Substitutions in a minibinder against BolA-like protein 3

The target is BolA-like protein 3 from Heterotrichida.

Target sequence: MALRIFRLVRSFSIELRVIEKIKKNLDDNAKIDVVDLSGGCGAMLQIKVSSDKFKGLTVVQQHRLVNKCIEGEDLHGFRLETSSLS

Starting binder sequence: NEEEEEFEEGIRLFKRLAKRDIDLLARRFLRFEKAFEEQEEESEADREFFEEMKEIFKKAIKKKKKKNQ

Here is the predicted structure of the unmutated complex.
Amino acid sequence: MALRIFRLVRSFSIELRVIEKIKKNLDDNAKIDVVDLSGGCGAMLQIKVSSDKFKGLTVVQQHRLVNKCIEGEDLHGFRLETSSLS
Amino acid sequence: NEEEEEFEEGIRLFKRLAKRDIDLLARRFLRFEKAFEEQEEESEADREFFEEMKEIFKKAIKKKKKKNQ
């Protein structure tokens, strides 16, 4: 694959886009960590989100909120980990 | 090729996030720096991107310190 020229730029840009959408559409105070598990290809992301907006919600409901925040992104694959803050 | 678009979008995103959450961005920048140093194959585009982010980050840190004074 010829993605090596922009591997880090692409990976980092994808991470930043996801982070910005979650802060904008869910919770600006959310703790967010996005890591490209595929070594820069963007094929698999680990998305960890902690937010007070998740209090009282099931894991499925929490994931649904995150998916809605990022549904406009053309992501190949990702894993979600969600939790309430504190 | 979409290389220039991806580069410019990444820079714009970095600038916006630096204004919203500099502490998160500091952690992301350090992770990028480590990946950049460990890279087996380095491109000029990756190096230019790293240097531009570094300047944005330095300006954002300086601005935050000024506000806290």

All structures and outcomes here are computed predictions, not experimental measurements.

Problem 1. What does Arg28Leu, in the binder's second helix, do to the starting design?

Solution. It is predicted to weaken binding greatly, so the starting design remains the incumbent. Arg28 forms salt bridges with target Glu15 and Asp33, hydrogen-bonds to the backbone of target Val34, and touches target Phe12 and Ile19. Leucine cannot make those polar links, which may be why this variant has no reliable placement.

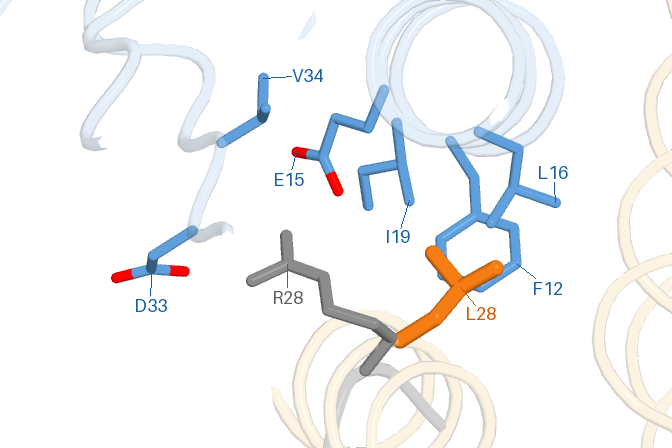
Arg28Leu overlaid on the earlier pose, with the old side chain gray, the new one orange, and target residues including Phe12, Glu15 and Asp33 blue. Throughout, dashed lines are the polar contacts of just the one model drawn; the discussion ignores those that don't recur across predictions.

Problem 2. How does Arg16Leu, in the first helix, fare?

Solution. Predicted binding is about the same, and the incumbent stays. A salt bridge to target Glu20 becomes a packing contact, suggesting that this charge pair is dispensable.

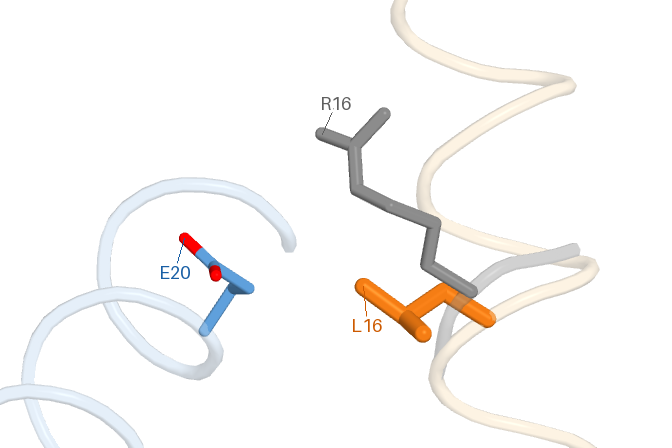
Arg16Leu beside target Glu20.

Problem 3. What follows from Glu3Ala + Glu6Tyr + Asp46Leu, in the first and third helices?

Solution. The variant is predicted to bind more tightly and becomes the incumbent. Ala3 still touches target Phe6, while Tyr6 adds that ring to its contacts with target Arg10 and Ser13. Position 46 moves from target Leu8 to Ile5. Replacing acids beside hydrophobic residues plausibly helps, though no substitution is isolated.

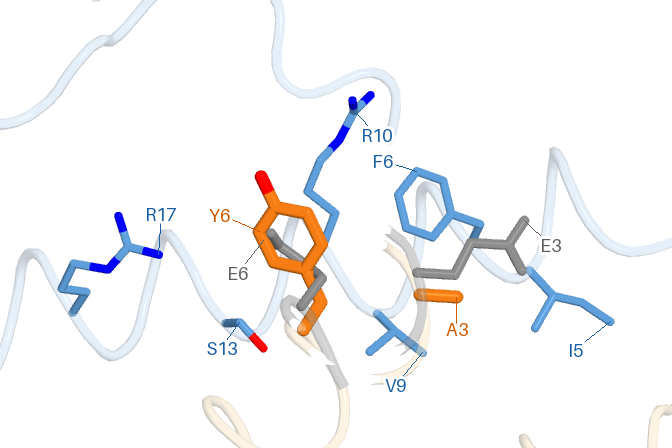
Glu6Tyr and Glu3Ala near target Phe6, Arg10 and Ser13.

Problem 4. How does Tyr6Phe + Phe49Val compare?

Solution. It underperforms in silico and is dropped. Phe6 of the binder keeps the tyrosine's contacts, but Val49, in the third helix, no longer reaches target Val9 and Phe12. That lost hydrophobic cover is the likelier cause.

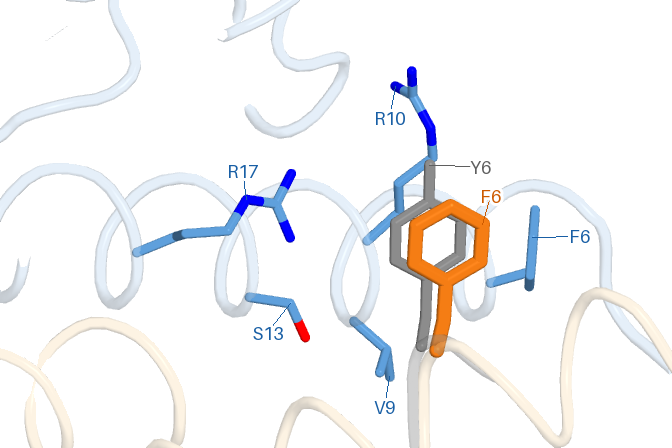
Tyr6Phe with target Phe6, Arg10 and Ser13.

Problem 5. What is the effect of Leu13Ile + Asp21Tyr, in the first helix and the following loop?

Solution. The pair is predicted to bind far more weakly and is discarded. In the incumbent, Leu13 lies against target Leu16, Arg17 and Glu20, and Asp21 pairs with target Lys23. The variant cannot be docked with confidence; altered branching or the missing charge could be responsible.

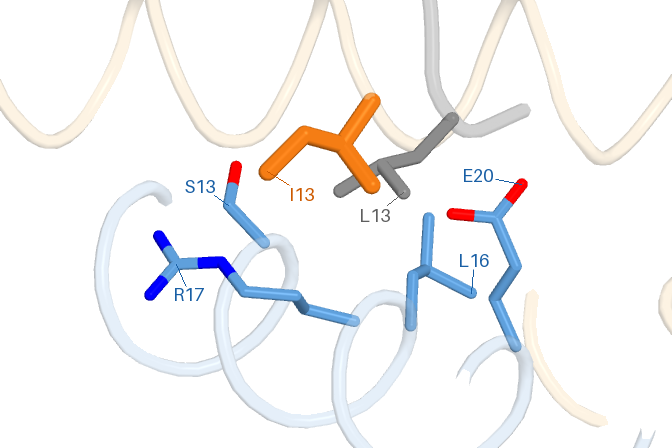
Leu13Ile overlaid on the earlier pose, near target Leu16, Arg17 and Glu20.

Problem 6. What does Ala35Val do in the second helix?

Solution. It leaves predicted binding essentially unchanged and is not kept. Both side chains touch target Leu8, while binder Phe32 loses its contact with that leucine.

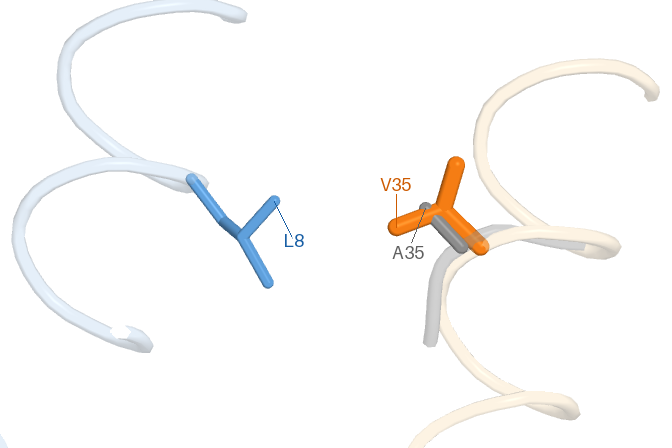
Ala35Val beside target Leu8.

Problem 7. How does Arg28Leu fare in the present incumbent?

Solution. It is predicted to strengthen binding and is kept. Leu28 settles against hydrophobic target Phe12, Ile19 and Val34. Its neighbours take over the salt bridges: binder Arg27 pairs with target Asp33, and binder Arg31 switches to target Glu15. Only the substitutions of trial 3 separate this variant from that of trial 1, so context evidently matters, although the contacts do not reveal how.

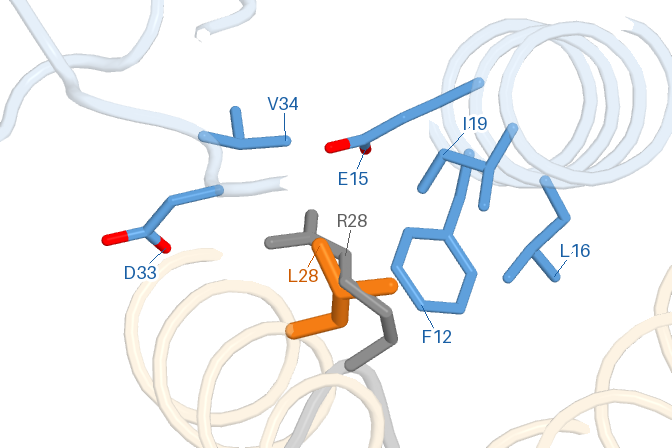
Arg28Leu among target Phe12, Glu15, Ile19, Asp33 and Val34.

Problem 8. What happens with Glu9Gln + Arg31Lys, in the first and second helices?

Solution. The variant is predicted to bind more weakly, and the incumbent stands. Gln9 replaces a salt bridge to target Arg17 with a hydrogen bond, Lys31 still pairs with target Glu15, and binder Leu24 loses target Ile32. Either substitution could carry the cost.

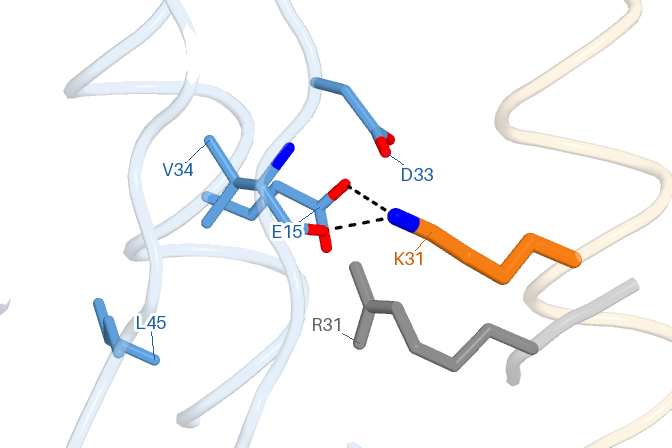
Arg31Lys with target Glu15, Asp33 and Val34.

Problem 9. What does Ala45Phe + Met53Leu do in the third helix?

Solution. It outperforms the incumbent in silico and replaces it. Ala45 has no lasting contact, whereas Phe45 reaches target Val9; Leu53 preserves the contact with target Phe12. Wider hydrophobic coverage probably helps, but the credit belongs to the pair.

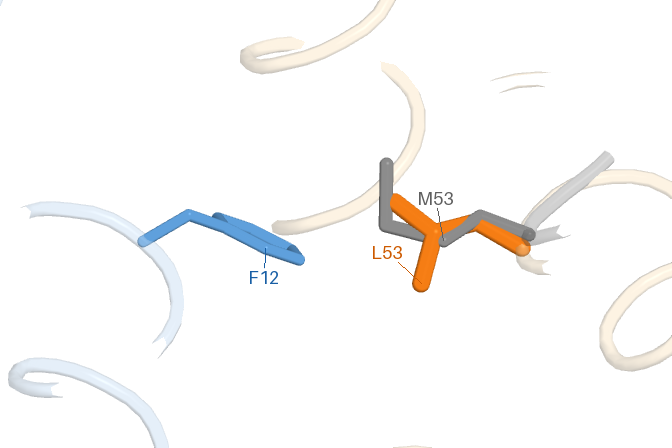
Met53Leu beside target Phe12.

Problem 10. How does Tyr6Ala + Arg16Lys compare?

Solution. The two designs are about level in silico, so the incumbent stays. Ala6 keeps target Arg10 and the backbone hydrogen bond with target Ser13, but gives up target Phe6 and Ile14. Lys16 still pairs with target Glu20. The tyrosine ring seems less important than its contacts suggest.

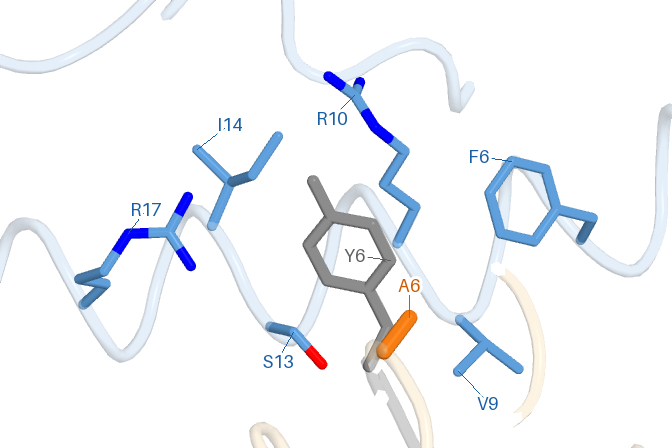
Tyr6Ala near target Phe6, Arg10, Ser13 and Ile14.

Problem 11. What follows from Arg20Lys + Gln39Glu, in the first helix and the second loop?

Solution. The pair is predicted to bind more tightly and is carried forward. Lys20 retains the salt bridge to target Asp28 and now rests against it too. Glu39 leaves target Leu8 and pairs with target Arg4, as binder Glu41 already does in the starting design. Better charge matching may contribute, though neither substitution is tested alone.

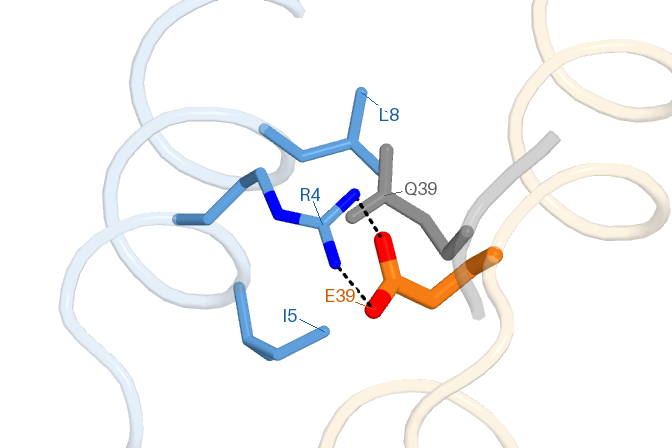
Gln39Glu with target Arg4, Ile5 and Leu8.

Problem 12. What is the effect of Leu53Trp?

Solution. It is predicted to weaken binding sharply, so Leu53 stays. Tryptophan touches target Val9 as well as Phe12, but binder Asp21, Arg27 and Ser43 lose contacts with target Lys23, Ile32 and Ile5, respectively. Such scattered losses suggest that the bulky ring shifts the whole binder.

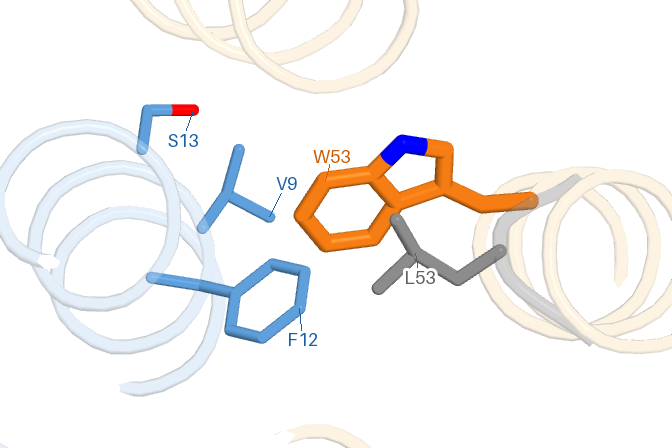
Leu53Trp near target Val9, Phe12 and Ser13, with the old binder overlaid on the new pose.

Problem 13. How does Leu46Ser fare?

Solution. It underperforms in silico and is dropped. Leucine sits against target Ile5, whereas small, polar serine only grazes target Ile5 and Val9. This lone substitution supports a hydrophobic role for position 46.

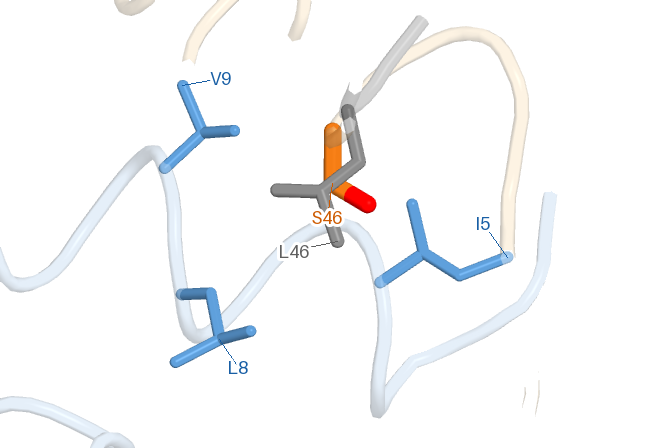
Leu46Ser with target Ile5, Leu8 and Val9.

Problem 14. What happens with Leu13Phe + Leu24Ile + Leu53Glu, one in each helix?

Solution. The variant is predicted to bind much more weakly and is discarded. In the incumbent, Leu13 meets target Leu16, Arg17 and Glu20, Leu24 meets target Ile19 and Ile32, and Leu53 meets target Phe12. Changed shapes or a charge beside that ring could be costly, but without a trustworthy modelled complex the cause stays open.

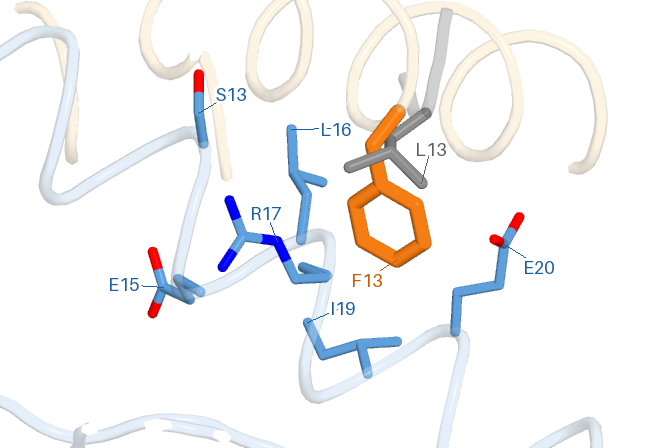
Leu13Phe overlaid on the earlier pose, near target Leu16, Arg17 and Glu20.

Problem 15. What does Glu9Gln + Ala35Lys do?

Solution. It is predicted to strengthen binding and gives the new incumbent. Gln9 again trades its salt bridge with target Arg17 for a hydrogen bond. Lys35 leans on target Leu8, which Ala35 by now only brushes, perhaps using its long hydrocarbon stem. Since Glu9Gln also appears in the unfavourable pair of trial 8, its own contribution is uncertain.

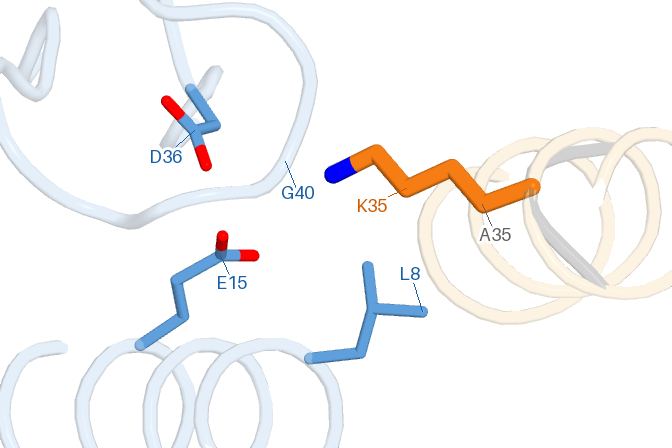
Ala35Lys with target Leu8, Glu15 and Asp36.

Problem 16. How does Leu17Phe + Glu39Leu + Phe45Ala compare?

Solution. It is predicted to bind more weakly and is set aside. Phe17, in the first helix, makes fuller contact with target Leu16, Ile19, Glu20 and Lys23. However, Leu39 cannot form the salt bridge to target Arg4, and Ala45 loses target Val9 and scarcely reaches target Met1. These losses may outweigh the added packing.

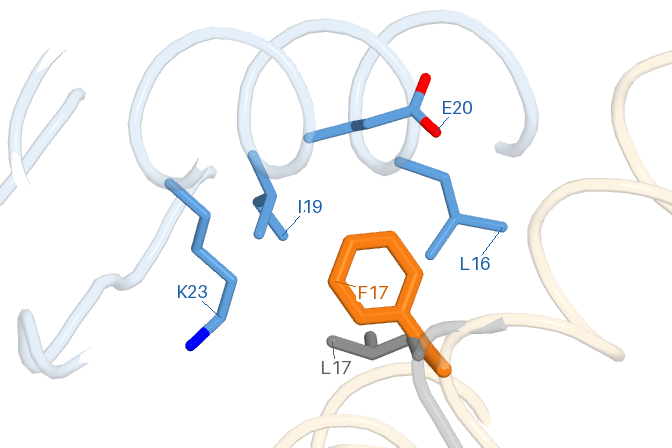
Leu17Phe among target Leu16, Ile19, Glu20 and Lys23.

Problem 17. What follows from Leu13Tyr + Leu24Tyr?

Solution. The pair underperforms by a wide margin in silico, and both leucines stay. Tyr13 keeps the same partners, while Tyr24 exchanges packing against target Ile32 for a hydrogen bond to its backbone and reaches target Lys23. Binder Arg27 loses its salt bridge to target Asp33, and binder Arg31 its hydrogen bond to target Val34. The larger rings may displace the second helix.

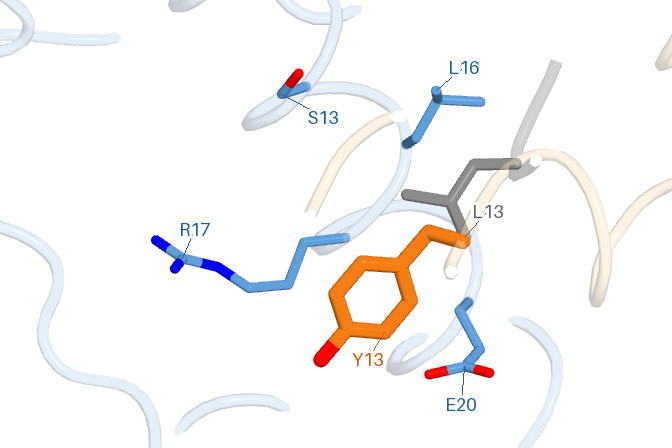
Leu13Tyr near target Leu16, Arg17 and Glu20.

Problem 18. What is the effect of Glu39Asp?

Solution. Predicted binding hardly changes, and Glu39 stays. The shorter acid loses target Ile5 but keeps the salt bridge to target Arg4, suggesting that charge matters more than length here.

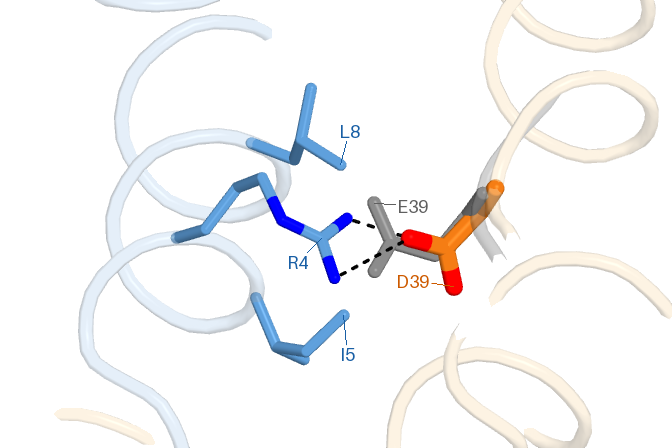
Glu39Asp with target Arg4, Ile5 and Leu8.

The best design is the incumbent from trial 15, predicted to bind far more tightly than the start, with a confidently modelled interface. It carries Glu3Ala + Glu6Tyr + Glu9Gln + Arg20Lys + Arg28Leu + Ala35Lys + Gln39Glu + Ala45Phe + Asp46Leu + Met53Leu.

Final binder sequence: NEAEEYFEQGIRLFKRLAKKDIDLLARLFLRFEKKFEEEEEESEFLREFFEELKEIFKKAIKKKKKKNQ

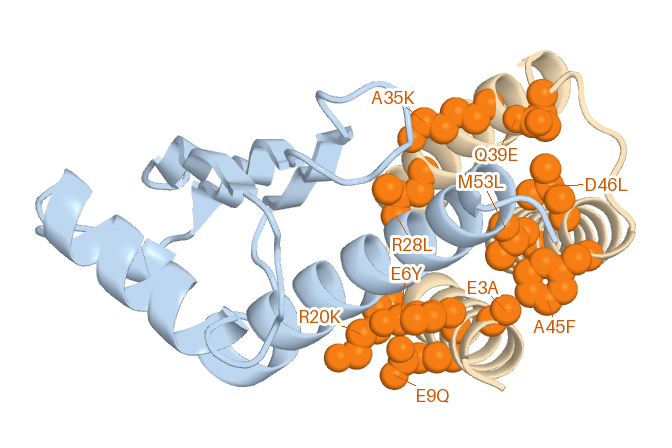
The final complex, with the target pale blue, the binder pale orange, and side chains that differ from the start as orange spheres.

The predictions favor hydrophobic cover along the target's helical face: binder Leu46 on target Ile5, binder Phe45 and Phe49 around target Val9, and binder Phe49 and Leu53 on target Phe12. They also favor leucine at binder positions 13 and 24, against target Leu16 and Ile19, although alternatives there appear only in combinations. Leucine suits position 28 conditionally, apparently when nearby arginines can serve the target's acids.

Around this core, the predictions favor complementary charges: acids at binder positions 21 and 39 for target Lys23 and Arg4, and bases at 20, 27 and 31 for target Asp28 and Asp33. Binder positions 6 and 16 look tolerant. The clearest things to avoid are tryptophan at 53 and serine at 46; combined substitutions also caution against rings at 13 and 24 and against shrinking 45 or 49.